# Mutating a minibinder against an archaeal HIT domain-containing protein

Target, a HIT domain-containing protein from Archaea: MTEDCIFCKIVKGEVKSEKVYENDNFFSVFDVNPAIKGHALVISKKHFETILELPSGLCSEFIDSIKNTALELMKKFNAEGFNLHANNGKVAGQIIPHFHIHIFPRKKDDGFKPCA

Starting binder: NDILVDEGMEKVDETEYRYQDGDSSIDIGIYPEEKDGKFTAELYAEVTKNGRYMSDMPILYTKPADSKEEAINKAKEVAKIFYKPALEVLKAN

The two are predicted to dock like this:
């Protein structure tokens, strides 16, 4: 847990964010500036920066958190699919140095361009 | 004194702050709200690097406070925590 980390502050209850899904070691919230309607973040409760530091003992729970978040988003936004996108490191575009992955719920002809 | 201005941001209006360097920017918004006699502030942030939009910020609210000023100041402390690593990303080539 790091004093100067926004995601850690959510875990500690020092700032509030409405959860889409939560389990023991992961939670998901909506992005404040969504790339597409329903854009969510799945965030580790433990502070580590990238997928390279994800403890092997948390891998199954991480995958479960993605699956359950995706299911909630697909129901809420009538989506038929979703994209996963993770930035690992500053050069890849990671702004907050705390492990998280983006989920974009998708519909036919939604106009979203997930790749260049 | 305003802690976001002390960090090098320009106060654009009552609720908006900006760092700008060419086609790169960090925009922070702090929006106070009253609910049941208590005050919270919603935090907005947007980062653009070389004309390209970047996203990493969840929807955030401060904990309820007894005054509008306290809620805003709490939000500014959180915004500073986001601003510093965001600035590092913009300054990296």
């Amino acid at each position: 847990m790091t004093e100067d980390c926004i995601f850690c502050k959510i875990v500690k209850g020092e700032v509030k964010s409405e959860k889409v899904y939560e389990n023991d070691n992961f939670f998901s919230v909506f992005d404040v500036n969504p790339a597409i309607k329903g854009h969510a973040l799945v965030i580790s409760k433990k502070h580590f920066e990238t997928i390279l530091e994800l403890p092997s003992g948390l891998c199954s729970e991480f995958i479960d958190s993605i699956k359950n978040t995706a299911l909630e988003l697909m129901k809420k936004f009538n989506a038929e699919g979703f994209n996963l996108h993770a930035n690992n490191g500053k050069v890849a575009g990671q702004i907050i140095p705390h492990f998280h992955i983006h989920i974009f719920p998708r519909k036919k002809d939604d106009g979203f361009k997930p790749c260049a | 004194n305003d802690i976001l201005v002390d960090e090098g941001m320009e106060k654009v209006d009552e609720t908006e702050y900006r760092y700008q360097d060419g086609d790169s920017s960090i925009d922070i918004g702090i929006y106070p709200e009253e609910k049941d006699g208590k005050f919270t502030a919603e935090l907005y942030a947007e980062v653009t690097k070389n004309g390209r939009y970047m996203s990493d910020m969840p929807i955030l609210y401060t904990k309820p406070a007894d005054s509008k000023e306290e809620a805003i100041n709490k939000a500014k402390e959180v915004a500073k925590i986001f601003y510093k690593p965001a600035l590092e990303v913009l300054k990296a080539n």

Every structure and binding outcome here comes from computation, not from experiment.

## K63->L

How does binding shift, if at all, with K63->L in the starting binder? It is predicted to shift upward, and this design becomes the current lead.

In a binder loop, K63 touches the target's E14. Leucine keeps that contact and also lies against target K16. Removing a positive charge near that lysine may be what helps.

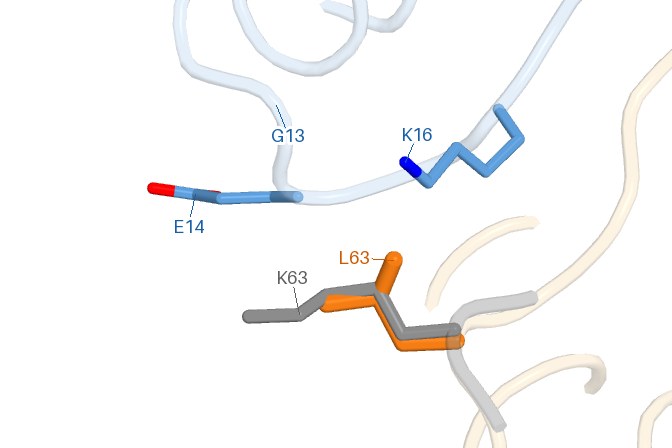
K63->L beside target G13, E14 and K16, with the old side chain gray, the new one orange and target residues blue. Only one of the repeated predictions is pictured each time, with dashes for its possible hydrogen bonds; the discussion ignores those that don't recur across predictions.

## F82->R

Would F82->R hurt the binder's grip? Yes, predicted binding weakens sharply, so the current lead stands.

From the binder's second helix, F82 rests against the target's I6, I95 and I96. Arginine keeps only I96. This isoleucine cluster probably needs a hydrophobic partner and offers little to a charged one.

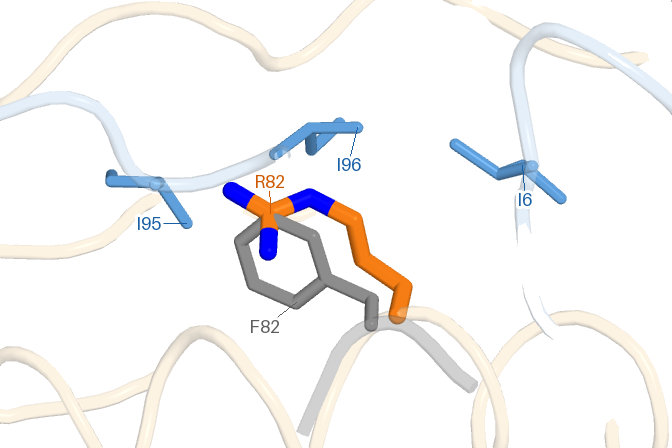
F82->R with target I6, I95 and I96.

## Y83->F

What would you predict for target engagement after Y83->F? Probably no change, and the mutation is not kept.

Neither ring at this second-helix position makes steady contact with the target. Binder Y44 and E46 lose hydrogen bonds to target N33, as they also do with F82->R, so those losses are unlikely to explain that design's drop.

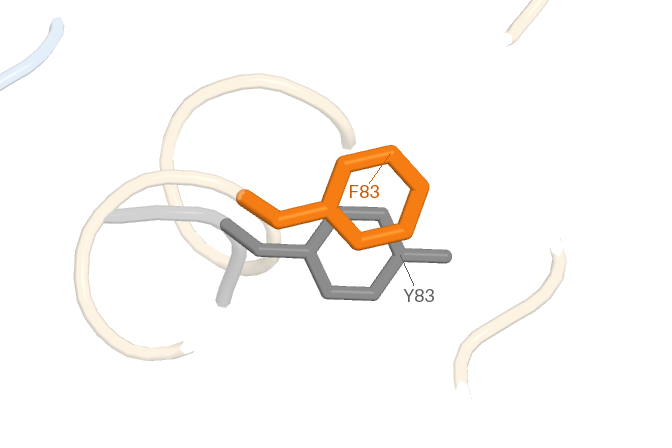
Y83->F, with no target residue near enough to draw.

## D56->W

Should D56->W go into an affinity-maturation round? No; it is predicted to undermine binding severely.

The binder's loop residue D56 hydrogen-bonds to the backbone of target I95 and I96 and to the histidines H100 and H102. Tryptophan still touches I95 and H102 but makes none of these bonds. The site appears to want a compact hydrogen-bond acceptor.

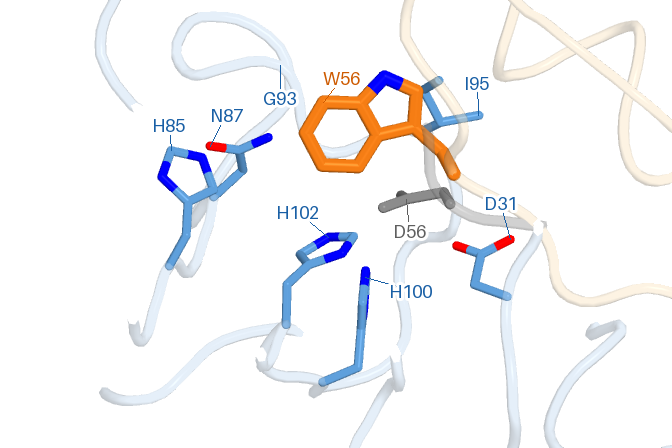
D56->W among target D31, H85, N87, G93, I95, H100 and H102.

## P85->L

Which way does binding move with P85->L? The prediction moves up, and this design takes over as the current lead.

P85, in the binder's second helix, touches only the target's P97. Leucine reaches I95 as well, which plausibly buries more hydrophobic surface. Replacing proline may also steady the helix.

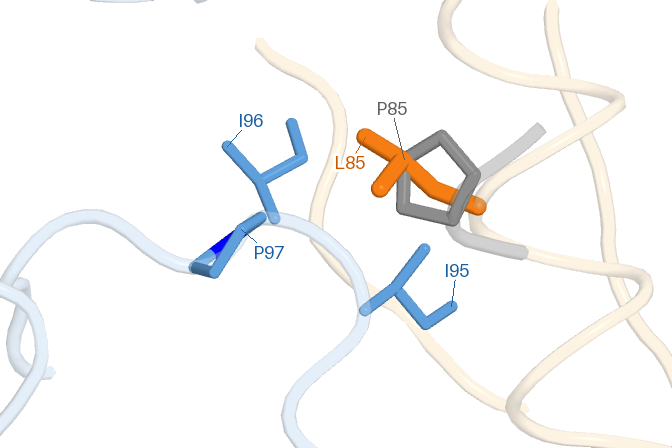
P85->L with target I95, I96 and P97.

## I59->P

Would I59->P loosen the binder's hold? No, it is expected to improve it, and the mutation joins the current lead.

In the binder's loop, I59 lies against target F30 and V32, and its backbone hydrogen-bonds to S17 and F30. Proline, which has no amide hydrogen, gives up the F30 bond, keeps the S17 bond and sits against D31 and V32.

Its neighbors adjust: binder M57 leaves target V32 for I96, while binder Y53 gains a hydrogen bond to the V32 backbone and touches P34. Proline may hold the loop in a shape that fits better overall.

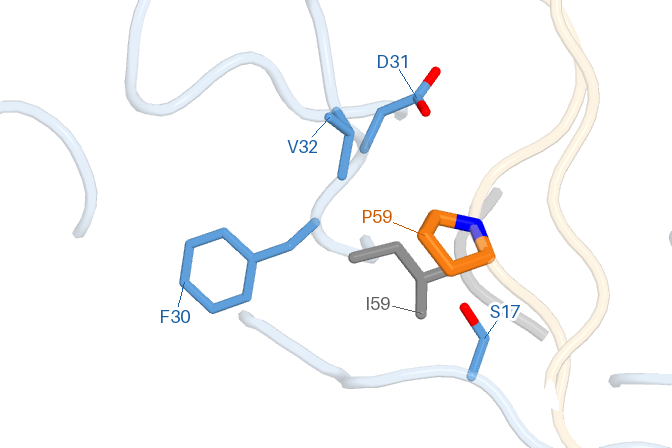
I59->P with target S17, F30, D31 and V32.

## M54->W

What is the likely consequence of M54->W? Predicted engagement is about the same, so methionine stays.

On the binder's fifth strand, either side chain touches the target's G93. The larger ring finds no additional partner, which may be why its bulk brings no benefit.

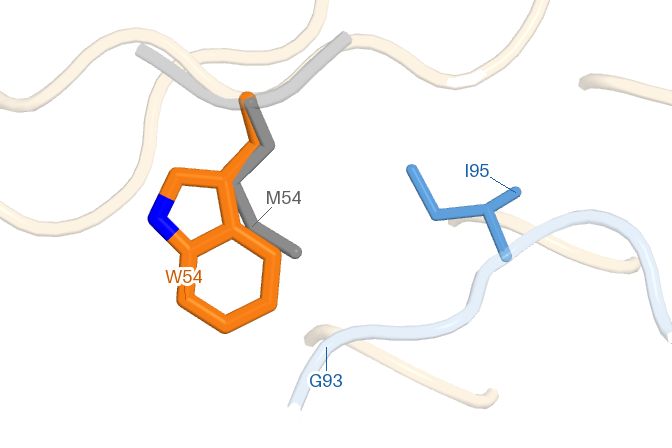
M54->W near target G93 and I95.

## L63->N

Is L63->N worth including in affinity maturation? It is optional, as modelled binding seems unaffected; the current lead keeps leucine.

Asparagine trades leucine's contacts with target E14 and K16 for hydrogen bonds to K16 and to the backbone of G13 and E14. A neutral polar side chain apparently serves as well here as a hydrophobic one.

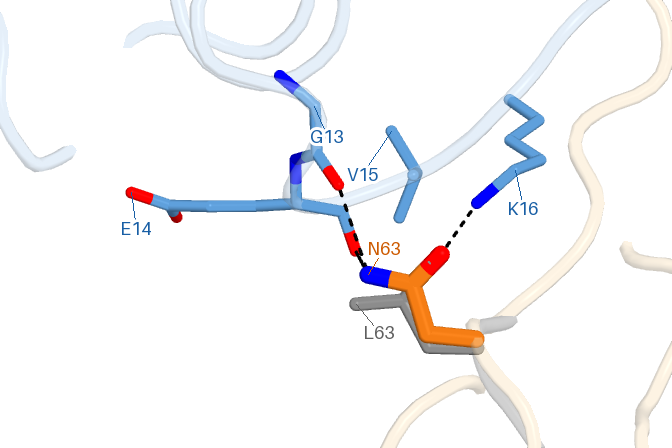
L63->N with target G13, E14, V15 and K16.

## D56->R

Does D56->R shift binding? Yes, downward in the prediction, and aspartate is retained.

Arginine forms a salt bridge with the target's D31 and touches N33, but abandons the hydrogen bonds to H100 and the I95 and I96 backbone. Binder Y53 also loses its hold on target V32 through P34. As with tryptophan, the replacement does not seem to make up for aspartate's network.

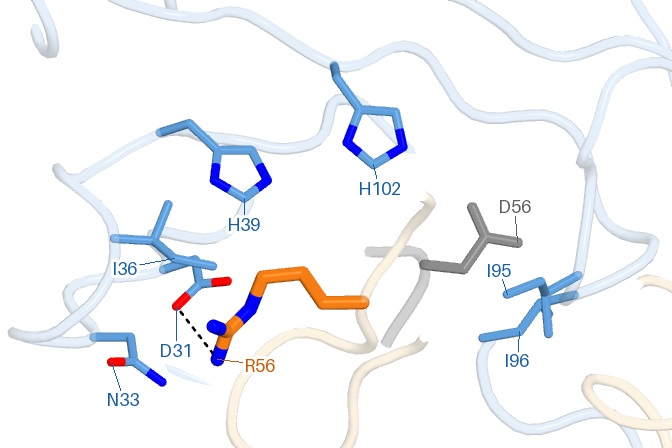
D56->R among target D31, N33, I36, H39, I95, I96 and H102.

## L63->V

Would L63->V cost the binder any grip? No, binding is predicted to hold steady, and the current lead is unchanged.

The shorter valine only grazes the target's G13, E14 and K16. Leucine's closer contact with E14 and K16 therefore seems dispensable, which suggests that its advantage over lysine comes from shedding the charge.

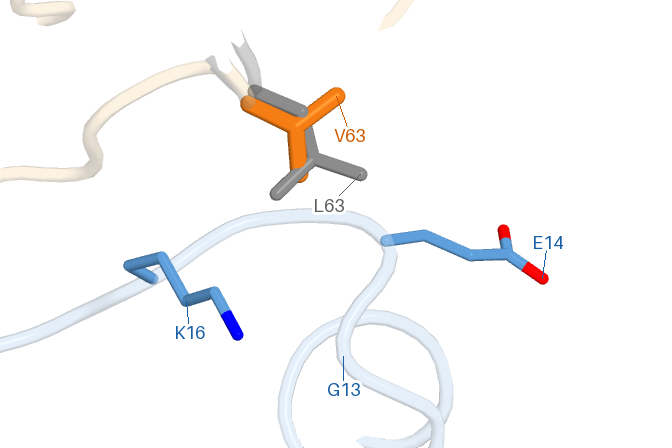
L63->V with target G13, E14 and K16.

## L63->D

What should L63->D do to engagement? It probably weakens it, so leucine remains.

Aspartate replaces leucine's contacts with a salt bridge to the target's K16, but it also brings a negative charge toward target E14. With opposite charges side by side on the target, either charge on the binder may meet some repulsion. That would explain why lysine and aspartate both trail leucine while asparagine and valine match it.

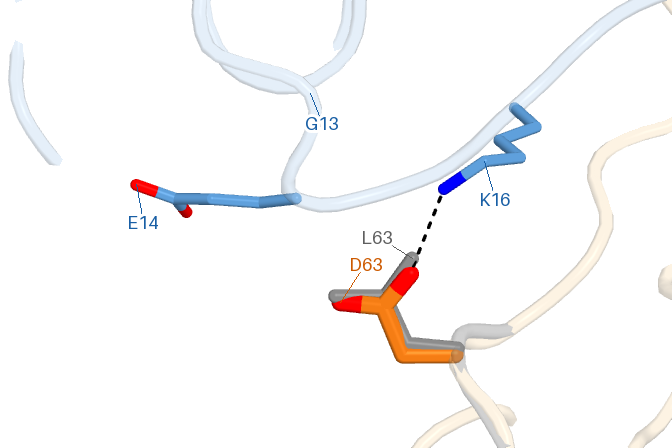
L63->D with target G13, E14 and K16.

## P58->E

Does P58->E belong in a maturation round? No; the computed loss of binding is large.

The binder's loop residue P58 nestles against target F7, V29, D31 and L41, a mostly hydrophobic pocket. Glutamate gains contact with F30 and a hydrogen bond to H39, but loses F7 and puts its charge close to that of D31. Binder Y53 loses its contacts too. Repulsion and the burial of a charge probably outweigh the new bond.

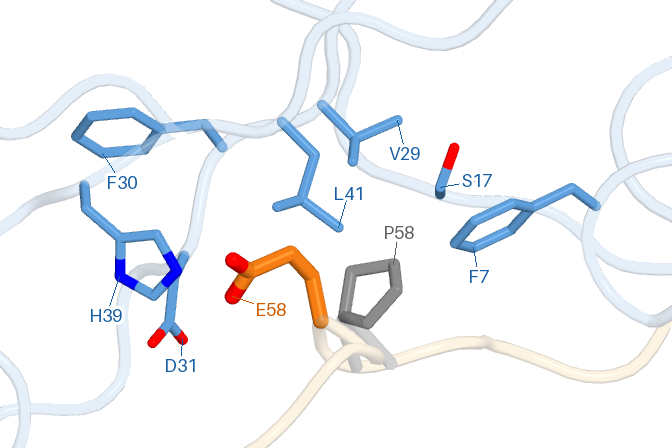
P58->E among target F7, S17, V29, F30, D31, H39 and L41.

## L85->V

How does binding respond to L85->V? It is predicted to fall, and leucine stays in the current lead.

Valine touches the target's P97 but no longer I95, just as the original proline did, so reaching I95 looks like the source of leucine's advantage. Binder P58 also slips away from target F7, D31 and L41, which may add to the loss.

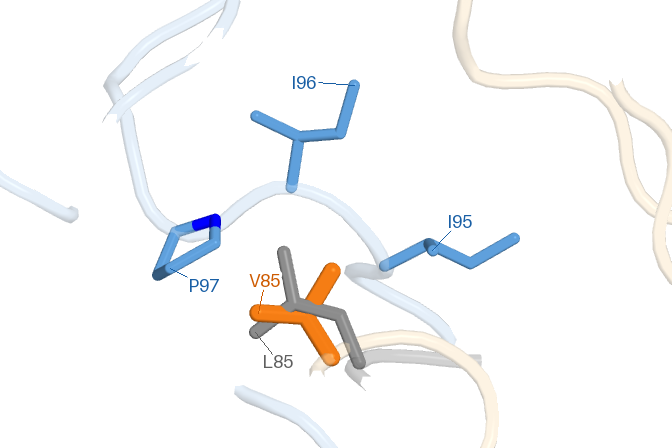
L85->V with target I95, I96 and P97.

## I81->W

Would I81->W weaken the binder's hold? Yes, by a wide margin in the prediction, and it is dropped.

I81, on the binder's second helix, meets the target's D4 and I6. Tryptophan adds C5 and I96, but other binder residues pay: F82 loses target I6, L85 loses I95, and L60 shifts from V15 to I6. The ring seems to crowd its neighbors out of useful contacts.

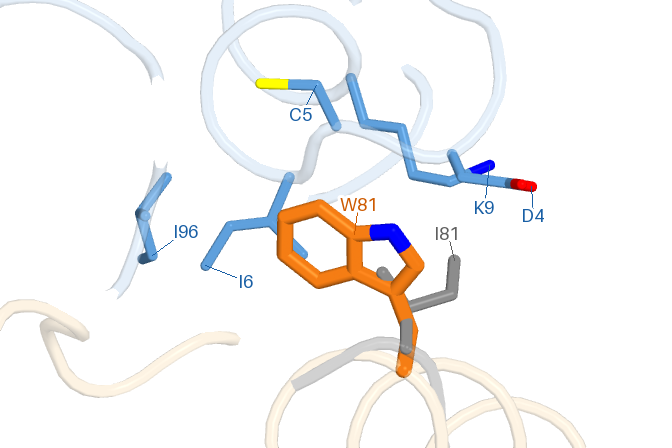
I81->W with target D4, C5, I6, K9 and I96.

## E88->D

What do you expect of engagement with E88->D? Probably no change, so glutamate stays.

Both acidic side chains reach from the binder's second helix to the target's K90. The shorter one preserves the charge and the contact, so exact length appears unimportant.

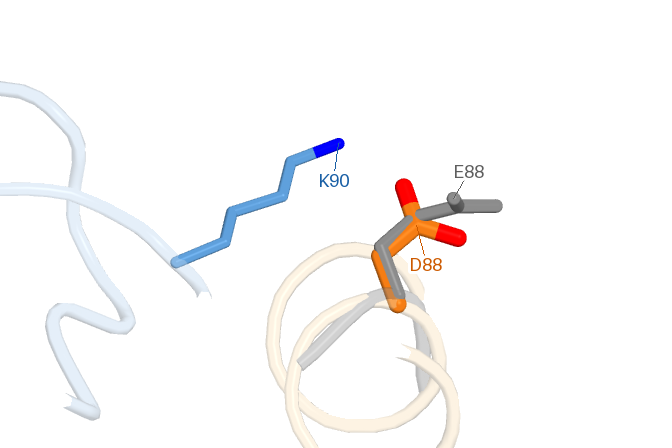
E88->D beside target K90.

## I81->L

Should affinity maturation take up I81->L? It could, but predicted binding is about equal, and the current lead keeps isoleucine.

Leucine touches the same target residues, D4 and I6. Set beside the tryptophan design, this suggests that size matters more here than branching.

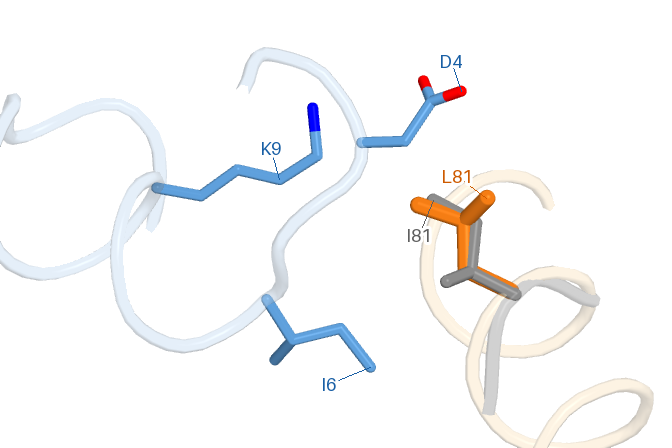
I81->L with target D4, I6 and K9.

## Y44->L

Is there any shift in binding with Y44->L? The prediction shows essentially none, and tyrosine is kept.

Y44, on the binder's fourth strand, touches target V32, whereas leucine has no steady partner. Binder S55 also loses its hydrogen bond to target D31. Neither interaction appears essential.

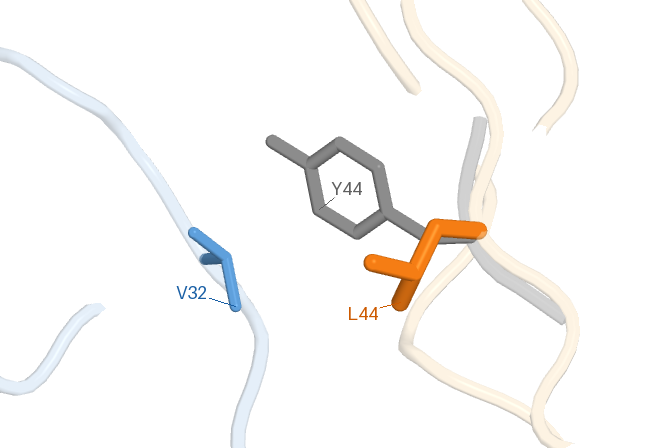
Y44->L near target V32.

## R52->H

Would R52->H harm the binder's grip? No, it is expected to stay about the same, and the mutation is not carried forward.

R52, on the binder's fifth strand, leans on the target's A116, which histidine only brushes. That contact probably contributes little.

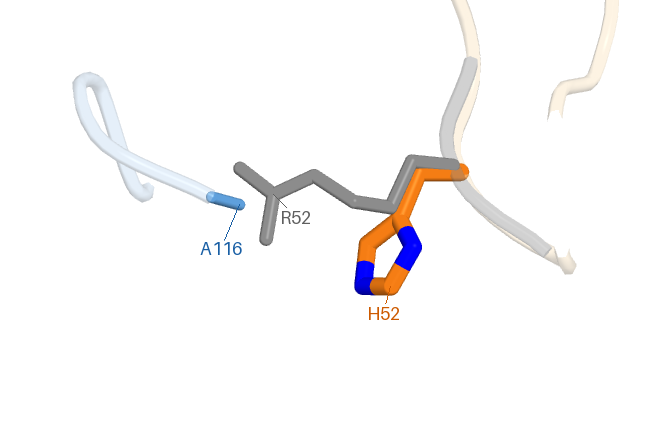
R52->H near target A116.

## P59->K

What would P59->K mean for engagement? It would probably be weaker, so proline is retained.

Lysine restores the backbone hydrogen bond to target F30 and touches F30 and V32, much as isoleucine did. Binder M57 returns from target I96 to V32, and binder Y53 loses its V32 bond and P34 contact. Both residues that produce this arrangement trail proline, which suggests that loop shape counts for more than the recovered backbone bonds.

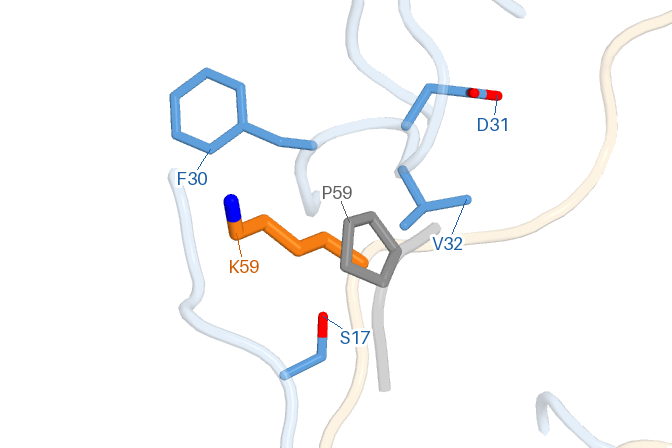
P59->K with target S17, F30, D31 and V32.

## The resulting design

The best design overall carries I59->P/K63->L/P85->L. It is predicted to bind far better than the starting binder, and its interface is modelled with confidence.

Final binder: NDILVDEGMEKVDETEYRYQDGDSSIDIGIYPEEKDGKFTAELYAEVTKNGRYMSDMPPLYTLPADSKEEAINKAKEVAKIFYKLALEVLKAN

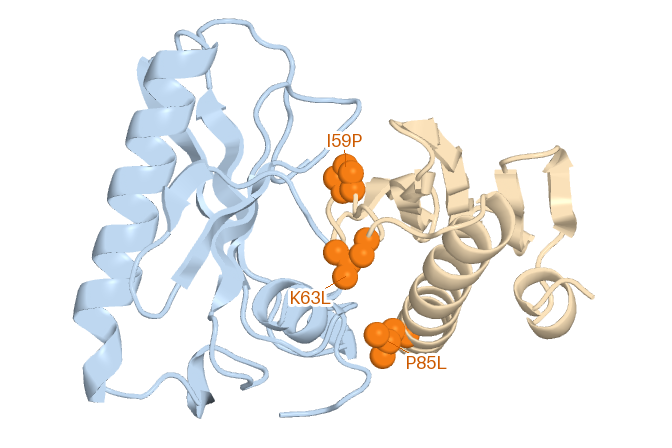
The whole final complex, with the target pale blue, the binder pale orange and side chains that differ from the start as orange spheres.

## What this target wants from a binder

The predictions favor an interface carried by the binder's loop around positions 56 to 59 and by one face of its second helix.

In the loop, they favor aspartate at 56, accepting hydrogen bonds from the target's H100 and the backbone of I95 and I96. Proline at 58 suits the pocket of target F7, V29 and L41, and proline at 59 appears to set the loop's shape against D31 and V32. Position 63, beside the target's E14 and K16, does best uncharged, whether as leucine, valine or asparagine.

On the helix, they favor hydrophobic side chains of fitting size: isoleucine or leucine at 81 against target I6, phenylalanine at 82 against I6, I95 and I96, and leucine at 85, long enough to reach I95. Binder positions 44, 52, 54, 83 and 88 tolerate the one substitution tried at each, with no predicted gain.

The predictions argue against large replacements for binder D56, a charge at 58, 63 or 82, lysine at 59, tryptophan at 81 and a shorter side chain at 85. A new salt bridge or hydrogen bond is no guarantee of better predicted binding when it displaces a good fit or brings like charges together.